Mutations in a minibinder against a globin domain

The target is a globin domain-containing protein from Alphaproteobacteria.

Target sequence: MSAVETTINPIEECLERIAEIHGDPTDLVYQRLFAKHPEMRELFLLDRDNSVKGNMLAQVIECFLDFTGDKHYATSLIATEKINHDQIGVPPETFETFFITVVETFREILGEHWTDHDERTWTNLIADLSKAVAQQ

Starting binder sequence: QRTRERSPGGRSIAVVRFLNALLDKAVRKMQRRLERMLADDSVSEEEKQAALAQLLAFKAQNAPRRARQ

Modelled complex:
């Protein structure tokens, strides 16, 4: 594999397709999260205008992108958010639950346009991120 | 393989626009809520100040991210 062919990373390419096909996936992400994990609704009781939901999703997507590179932002954000979540009693496995929910939502949005390459790319990213969360 | 426009930070322009759209929508919602709260005499001063602080913190948190893009 030649470094000359790195005009776009696979995470960026997938996000471009999400943006084109659906746009802002926030509502779908949280609908799926709460359908599968209804106990998590209480984390967002005060977010009546969905601004926290949008910000948190943007942060997670930034983590995905950063984790394809130098990982400094992603590592710092995870460390900070683990402390914040621990202070309010949120279990650390919640990070993985949210990461998985985001990927499942992207897969649903793309439908037949979701490739085997997308599946491998996102599965590997989530595994690496979940490992990083566990080691913090 | 298509060449993608890149931001000064080296990220796909389409991805930058996507992330910024999420953030701009959140800011707009927070601003409108704050405006409604400020106009509502039944909302306590503490709640108004907390909402303002939340909006300012959100903008401060996101300003460096936008600059890197």
């Amino acid at each position: 594999m030649s470094a000359v062919e790195t005009t776009i990373n696979p995470i960026e390419e997938c996000l471009e397709r999400i943006a084109e096909i659906h746009g802002d996936p926030t509502d779908l992400v949280y609908q799926r999260l709460f359908a599968k994990h209804p106990e998590m609704r209480e984390l967002f009781l005060l977010d009546r205008d969905n601004s926290v939901k949008g910000n948190m999703l943007a942060q997670v997507i930034e983590c995905f992108l950063d984790f394809t590179g130098d990982k400094h932002y992603a590592t710092s954000l995870i460390a900070t958010e683990k402390i914040n979540h621990d202070q309010i009693g949120v279990p650390p496995e919640t990070f993985e639950t949210f990461f998985i929910t985001v990927v499942e939502t992207f897969r649903e949005i793309l439908g037949e346009h979701w490739t085997d390459h997308d599946e491998r790319t996102w599965t590997n990213l989530i595994a690496d991120l979940s490992k990083a969360v566990a080691q913090q | 393989q298509r060449t993608r426009e890149r931001s000064p930070g080296g990220r796909s322009i389409a991805v930058v626009r996507f992330l910024n759209a999420l953030l701009d929508k959140a800011v707009r919602k927070m601003q409108r809520r704050l405006e409604r709260m400020l106009a509502d005499d039944s909302v306590s001063e503490e709640e108004k100040q907390a909402a303002l602080a939340q909006l300012l913190a959100f903008k401060a948190q996101n300003a460096p991210r936008r600059a890197r893009q």

Every structure and outcome here is predicted by a model, and none comes from an experiment.

We begin with R4M + R6K, which, relative to the starting design, is predicted to disfavor complex formation. Both arginines sit in a binder loop, where Arg4 forms a salt bridge with target Glu16, and Arg6 pairs with target Glu12 and hydrogen-bonds to the backbone of target Thr7. The mutant has no reliable pose, and we cannot assign the loss to either mutation alone.

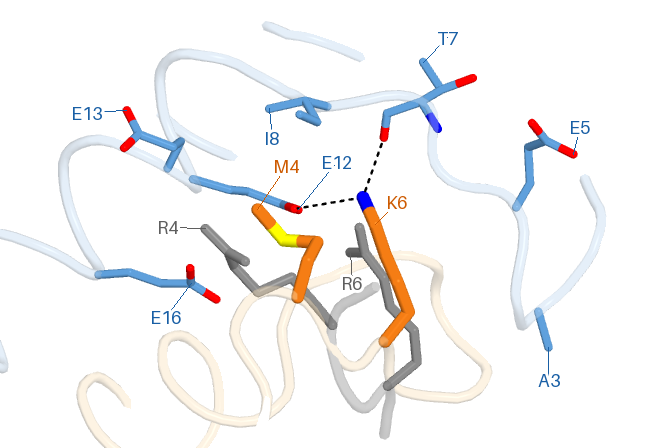
R4M + R6K, with old side chains in gray, new ones in orange, and target residues including Thr7, Glu12 and Glu16 in blue. Each close-up shows one of several predicted models, with close polar atoms joined by dashes; the text counts only contacts that most of the models share.

After A26T, the binder is expected to lose affinity relative to the running best, still the starting design. Ala26, in the binder's first helix, rests against target Ser51. The threonine mutant cannot be placed with confidence, but a side chain that branches right beside the backbone often suits a helix poorly, which may be the cost here.

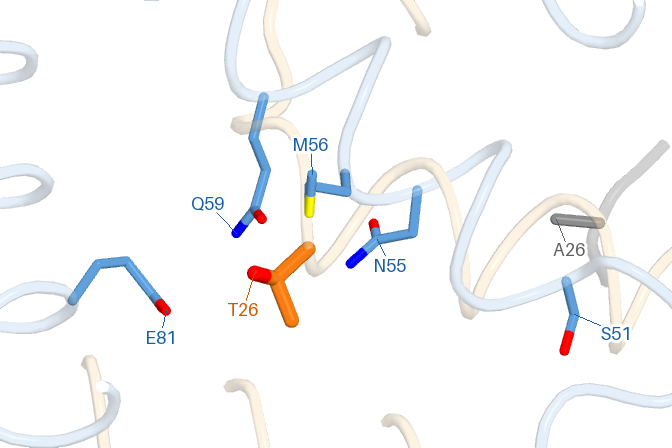
A26T, laid onto the earlier design's pose, near target Ser51 and Asn55.

It seems from the prediction that R6W is strongly unfavorable to binding. It removes the loop arginine that reaches target Thr7 and Glu12, and no dependable pose emerges. A bulky indole ring may be hard to accommodate at this spot.

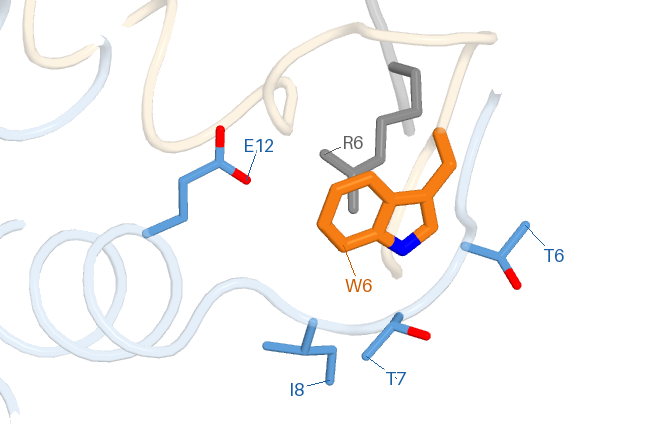
R6W beside target Thr7, Ile8 and Glu12.

The Q61R form of the binder is predicted to grip the target less tightly. Gln61, in the binder's second helix, only grazes target Asn55 and Gln59. With the mutant's placement uncertain, these light contacts do not explain the loss.

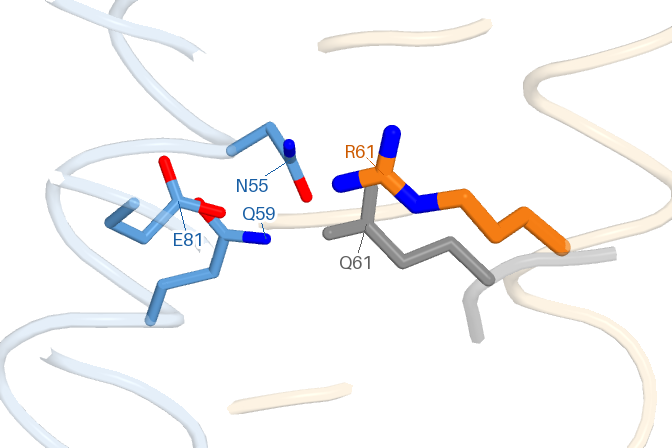
Q61R with target Asn55, Gln59 and Glu81.

For F18R, the computed verdict is detrimental. Phe18, in the binder's first helix, lies against target Ala19 and Pro25. We have no trustworthy pose for the mutant, but those two nonpolar side chains are probably better partners for a ring than for a charged group.

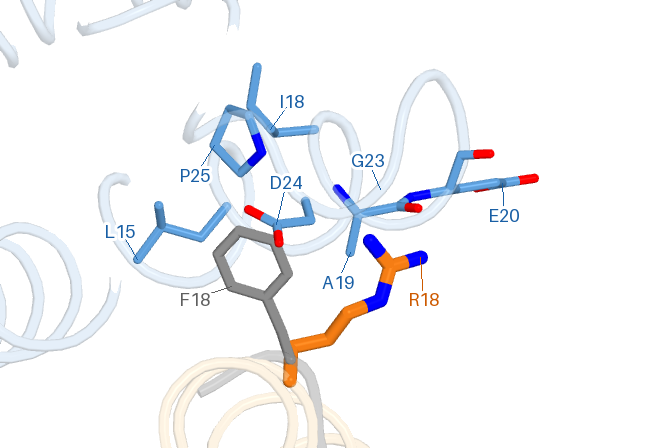
F18R, superimposed on the earlier design's pose, near target Ala19 and Pro25.

If the binder acquires K25H, the complex is expected to be much less stable. Lys25 reaches from the binder's first helix to form a salt bridge with target Asp24. Histidine is shorter and mostly uncharged at neutral pH, so it probably cannot keep that pairing, though the mutant's pose is unresolved.

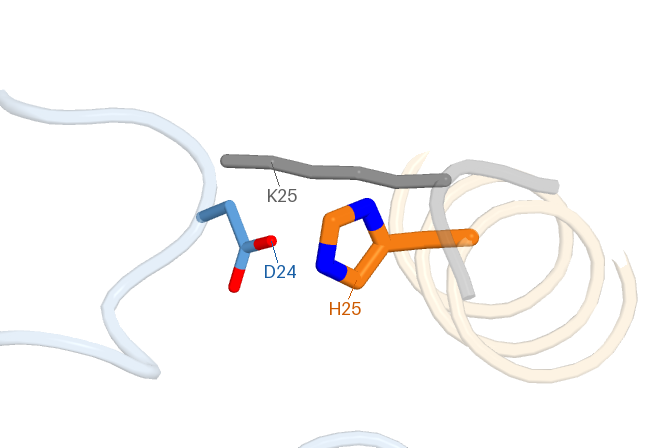
K25H next to target Asp24.

Relative to the running best, R6L seems to leave predicted complex formation about the same, and we keep the arginine. Leucine gives up the bonds to target Thr7 and Glu12 and finds no lasting contact of its own. Nearby, binder Ser12 takes over from binder Ala14 in packing against target Glu16. The salt bridge thus looks dispensable, which suggests that tryptophan's trouble lies in its size or shape.

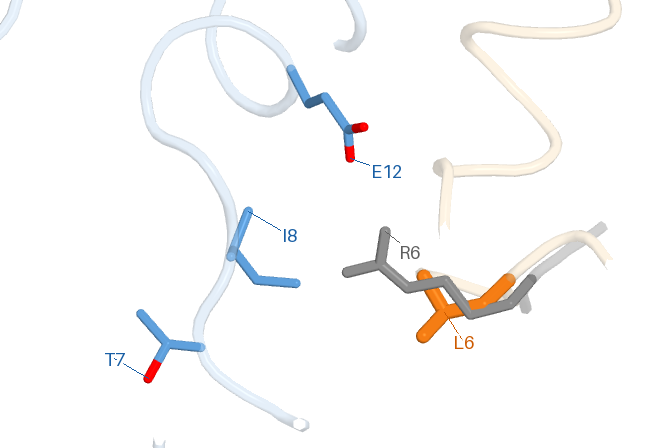
R6L with target Thr7, Ile8 and Glu12.

After R11F + F18V, the binder shows a loss in predicted affinity. In the binder's loop, Arg11 pairs with target Glu62 and leans on target Leu65, and phenylalanine cannot supply that charge. Valine at binder position 18 has less reach toward target Ala19 and Pro25. Either mutation could be responsible, and there is no reliable pose to consult.

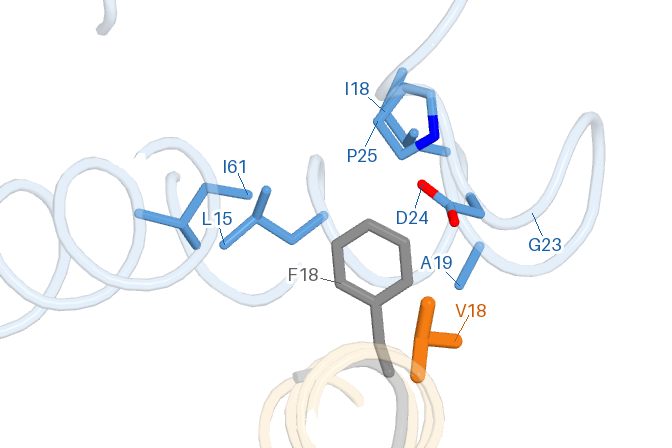
F18V from the double mutant, laid onto the earlier design's pose, near target Ala19 and Pro25.

Placed in the running best, R4Y appears unfavorable to modelled binding. Binder Arg4 both lies against target Glu16 and pairs with its charge, whereas the mutant settles into no clear pose. A rigid aromatic ring may fit this loop poorly, so we cannot simply blame the missing charge.

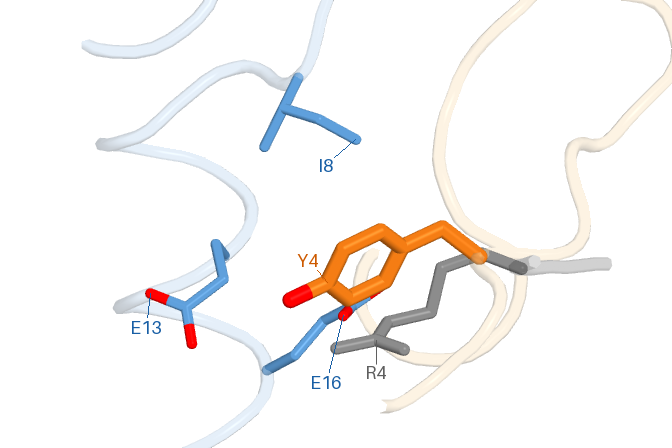
R4Y near target Ile8, Glu13 and Glu16.

The M30N form is expected to hold the target less tightly. Met30, in the binder's first helix, touches target Ser51. The mutant's position is uncertain, but asparagine is shorter, more polar and less at home in a helix, any of which might weaken this contact.

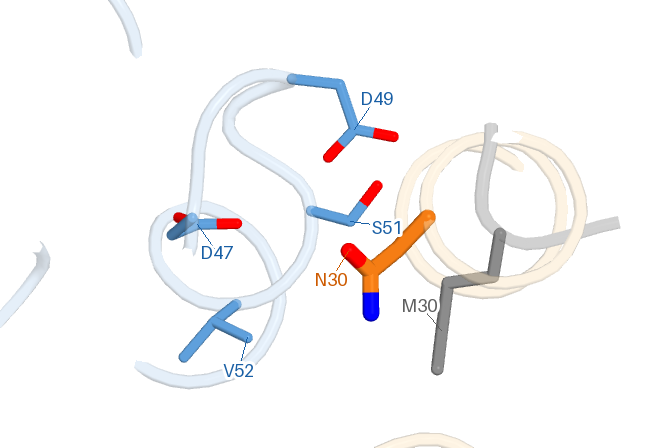
M30N with target Asp49, Ser51 and Val52.

The computed verdict on F58M is beneficial, and this mutant becomes the running best. Phe58, in the binder's second helix, rests on target Asn55; methionine keeps that contact and adds target Ser51. Binder Ala26 also gains target Asn55, and binder Arg65 gains target Gln59. A flexible chain may let both helices settle more closely than the ring allows.

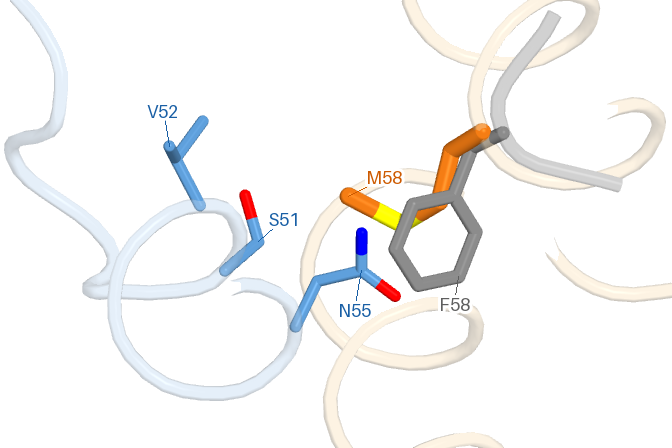
F58M beside target Ser51, Val52 and Asn55.

Assuming the binder now acquires L23F, the complex is predicted to be more stable, so we carry this mutation forward too. In the binder's first helix, Leu23 meets only target Ala58, while phenylalanine spans target Asn55, Ala58 and Gln59. Other contacts shift, with binder Leu19 gaining target Glu62 and binder Arg65 losing target Gln59. The ring's broader coverage of the target helix plausibly accounts for the gain.

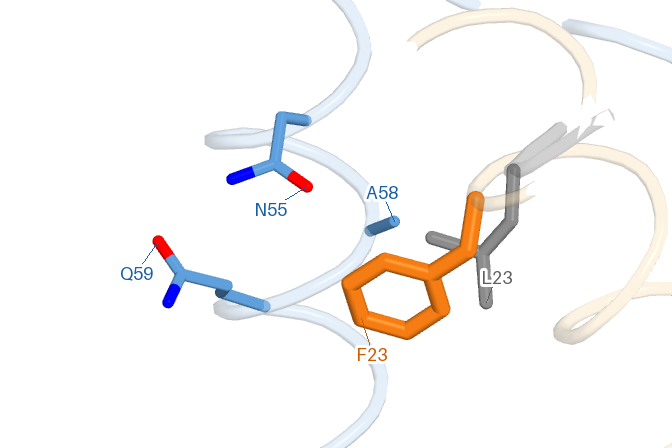
L23F with target Asn55, Ala58 and Gln59.

Relative to the running best, A26Y is predicted to favor complex formation, and this mutant takes the lead. Binder Ala26 touches target Ser51 and Asn55. Tyrosine keeps both, extends to target Asn50 and Gly54, and hydrogen-bonds to target Asp24 and Thr26, although binder Phe18 loses target Pro25. There is apparently room for a large side chain here, so threonine's problem is unlikely to be size alone.

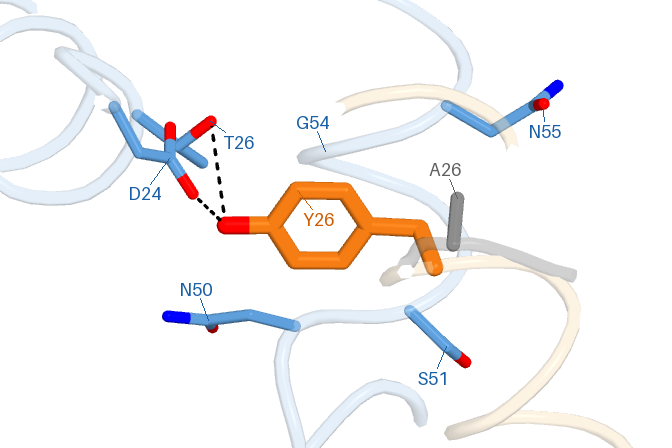
A26Y among target Asp24, Thr26, Ser51 and Asn55.

After Y26A + R65I, the binder shows a further gain in predicted affinity and becomes the running best. Back at alanine, binder position 26 gives up the tyrosine's hydrogen bonds, while binder Phe18 recovers target Pro25. In the binder's second helix, Ile65 keeps the arginine's contact with target Glu62 and adds target Tyr73, a reasonable partner for a nonpolar side chain. This mutant differs from the running best before A26Y only by R65I, which points to isoleucine as the useful change. We do not know how it would fare alongside the tyrosine.

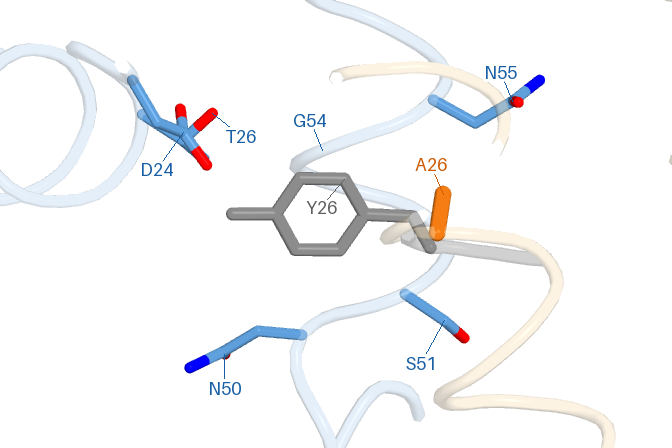
Y26A from the double mutant, with target Asp24, Thr26, Ser51 and Asn55.

It seems that L19Y, placed in this running best, is highly unfavorable to predicted binding. Leu19, in the binder's first helix, nestles against target Ala58, Ile61 and Glu62. No convincing pose is found with tyrosine, whose larger ring and polar hydroxyl probably do not fit the space that leucine fills.

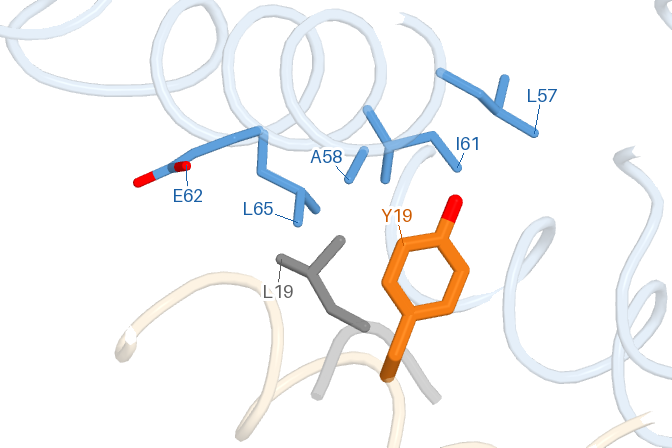
L19Y near target Ala58, Ile61 and Glu62.

The L19P form is predicted to grip the target far less tightly, and it too lacks a reliable pose. Proline likely forfeits much of leucine's packing against target Ala58, Ile61 and Glu62. It also has no backbone amide hydrogen, so it may distort the binder's first helix.

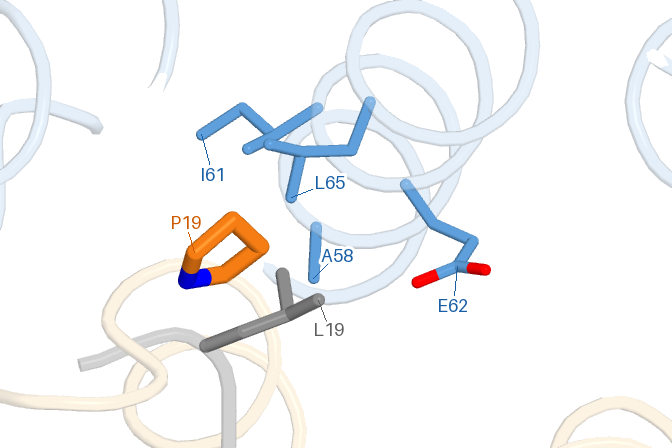
L19P, overlaid on the earlier design's pose, with target Ala58, Ile61 and Glu62.

For R4N, the computed verdict is inconsequential, and the running best keeps its arginine. Binder Arg4 now lies against target Ile8 and pairs with target Glu16, whereas asparagine merely brushes that isoleucine. In this design at least, the salt bridge appears to add little, and a small polar residue serves about as well.

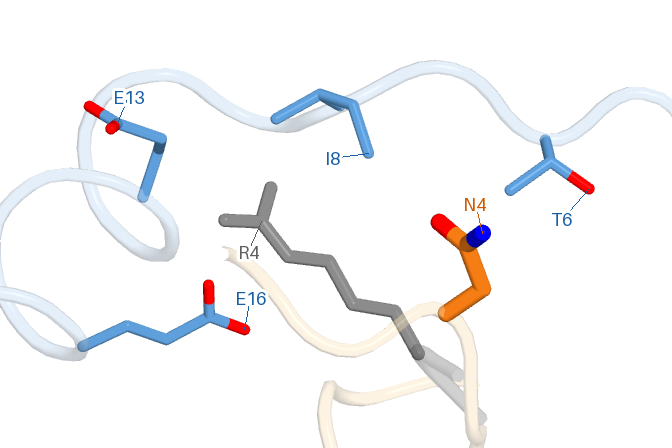
R4N beside target Ile8 and Glu16.

If the binder takes on R11Y + Q61S, the complex is expected to be far less stable. Binder Tyr11 touches target Glu12 and Leu65 and hydrogen-bonds to the latter's backbone, but the arginine's salt bridge to target Glu62 is gone. Binder Gln61 by now hydrogen-bonds to target Gln59, which serine hardly reaches. Binder Arg68 also loses its bridge to target Glu62, and binder Asn62 its hydrogen bond to target Asn55. These polar losses may together explain the drop, but we cannot separate the two mutations.

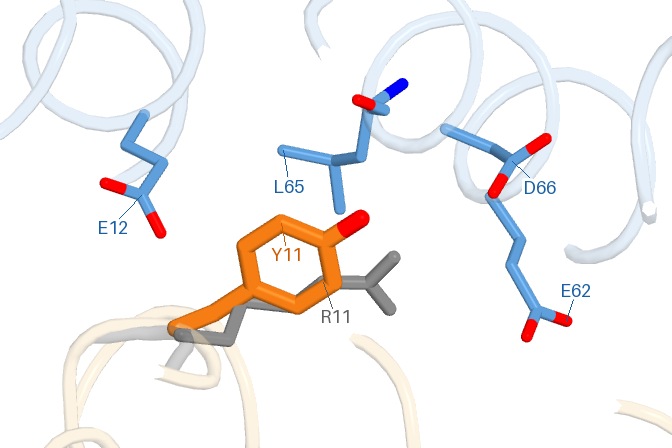
R11Y from the double mutant, with target Glu12, Glu62 and Leu65.

Relative to the running best, R6D is predicted to strongly disfavor complex formation. The arginine's bonds to target Thr7 and Glu12 give way to a negative charge close to that same glutamate. Binder Arg11 also loses its salt bridge to target Glu62. Since neutral leucine is tolerated here in the starting design, repulsion is a likelier cause than the mere absence of arginine.

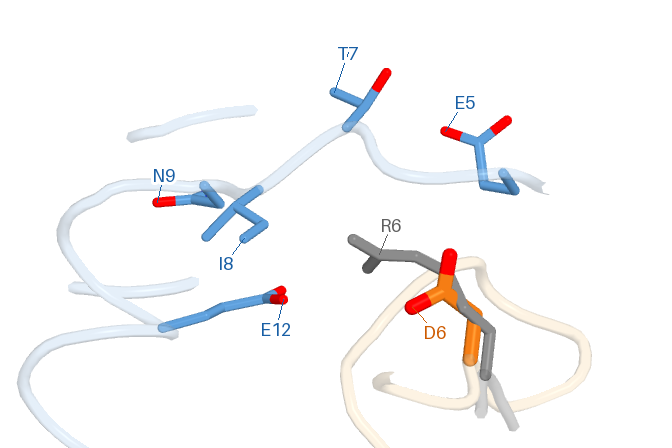
R6D near target Thr7 and Glu12.

The best design overall carries L23F + F58M + R65I, and it is predicted to bind far better than the starting design, with a confidently modelled interface.

Its sequence is: QRTRERSPGGRSIAVVRFLNALFDKAVRKMQRRLERMLADDSVSEEEKQAALAQLLAMKAQNAPIRARQ

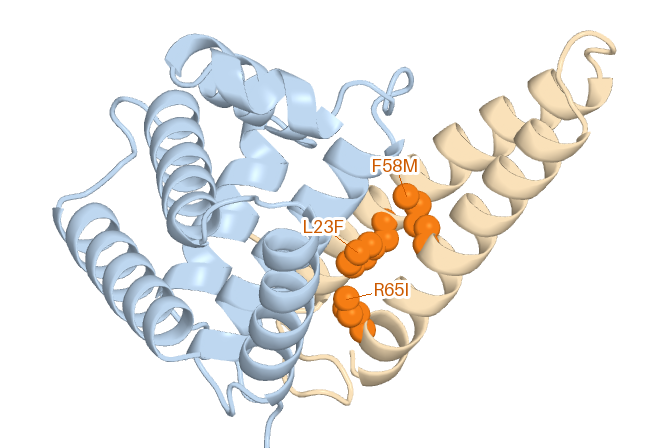
The final complex, with the target in pale blue, the binder in pale orange, and the side chains that differ from the start as orange spheres.

So what does this target want from a binder? The predictions favor nonpolar side chains along the binder's first helix: Phe18 against target Ala19 and Pro25, Leu19 against target Ala58 and Ile61, Phe23 across target Asn55, Ala58 and Gln59, and Met30 at target Ser51. Binder position 26 accepts alanine or tyrosine. On the binder's second helix, they favor a flexible Met58 near target Ser51 and Asn55, a retained Gln61 at target Gln59, and a nonpolar Ile65 beside target Tyr73.

Around this packing the target is acidic, and the best design answers with binder Lys25 at target Asp24 and binder Arg11 and Arg68 at target Glu62, though only the lysine is tested alone. Binder loop positions 4 and 6 can each do without a positive charge. The predictions argue against tyrosine at binder position 4, tryptophan or a negative charge at 6, arginine at 18 or 61, threonine at 26 and asparagine at 30, and strongly against histidine at 25 and tyrosine or proline at 19.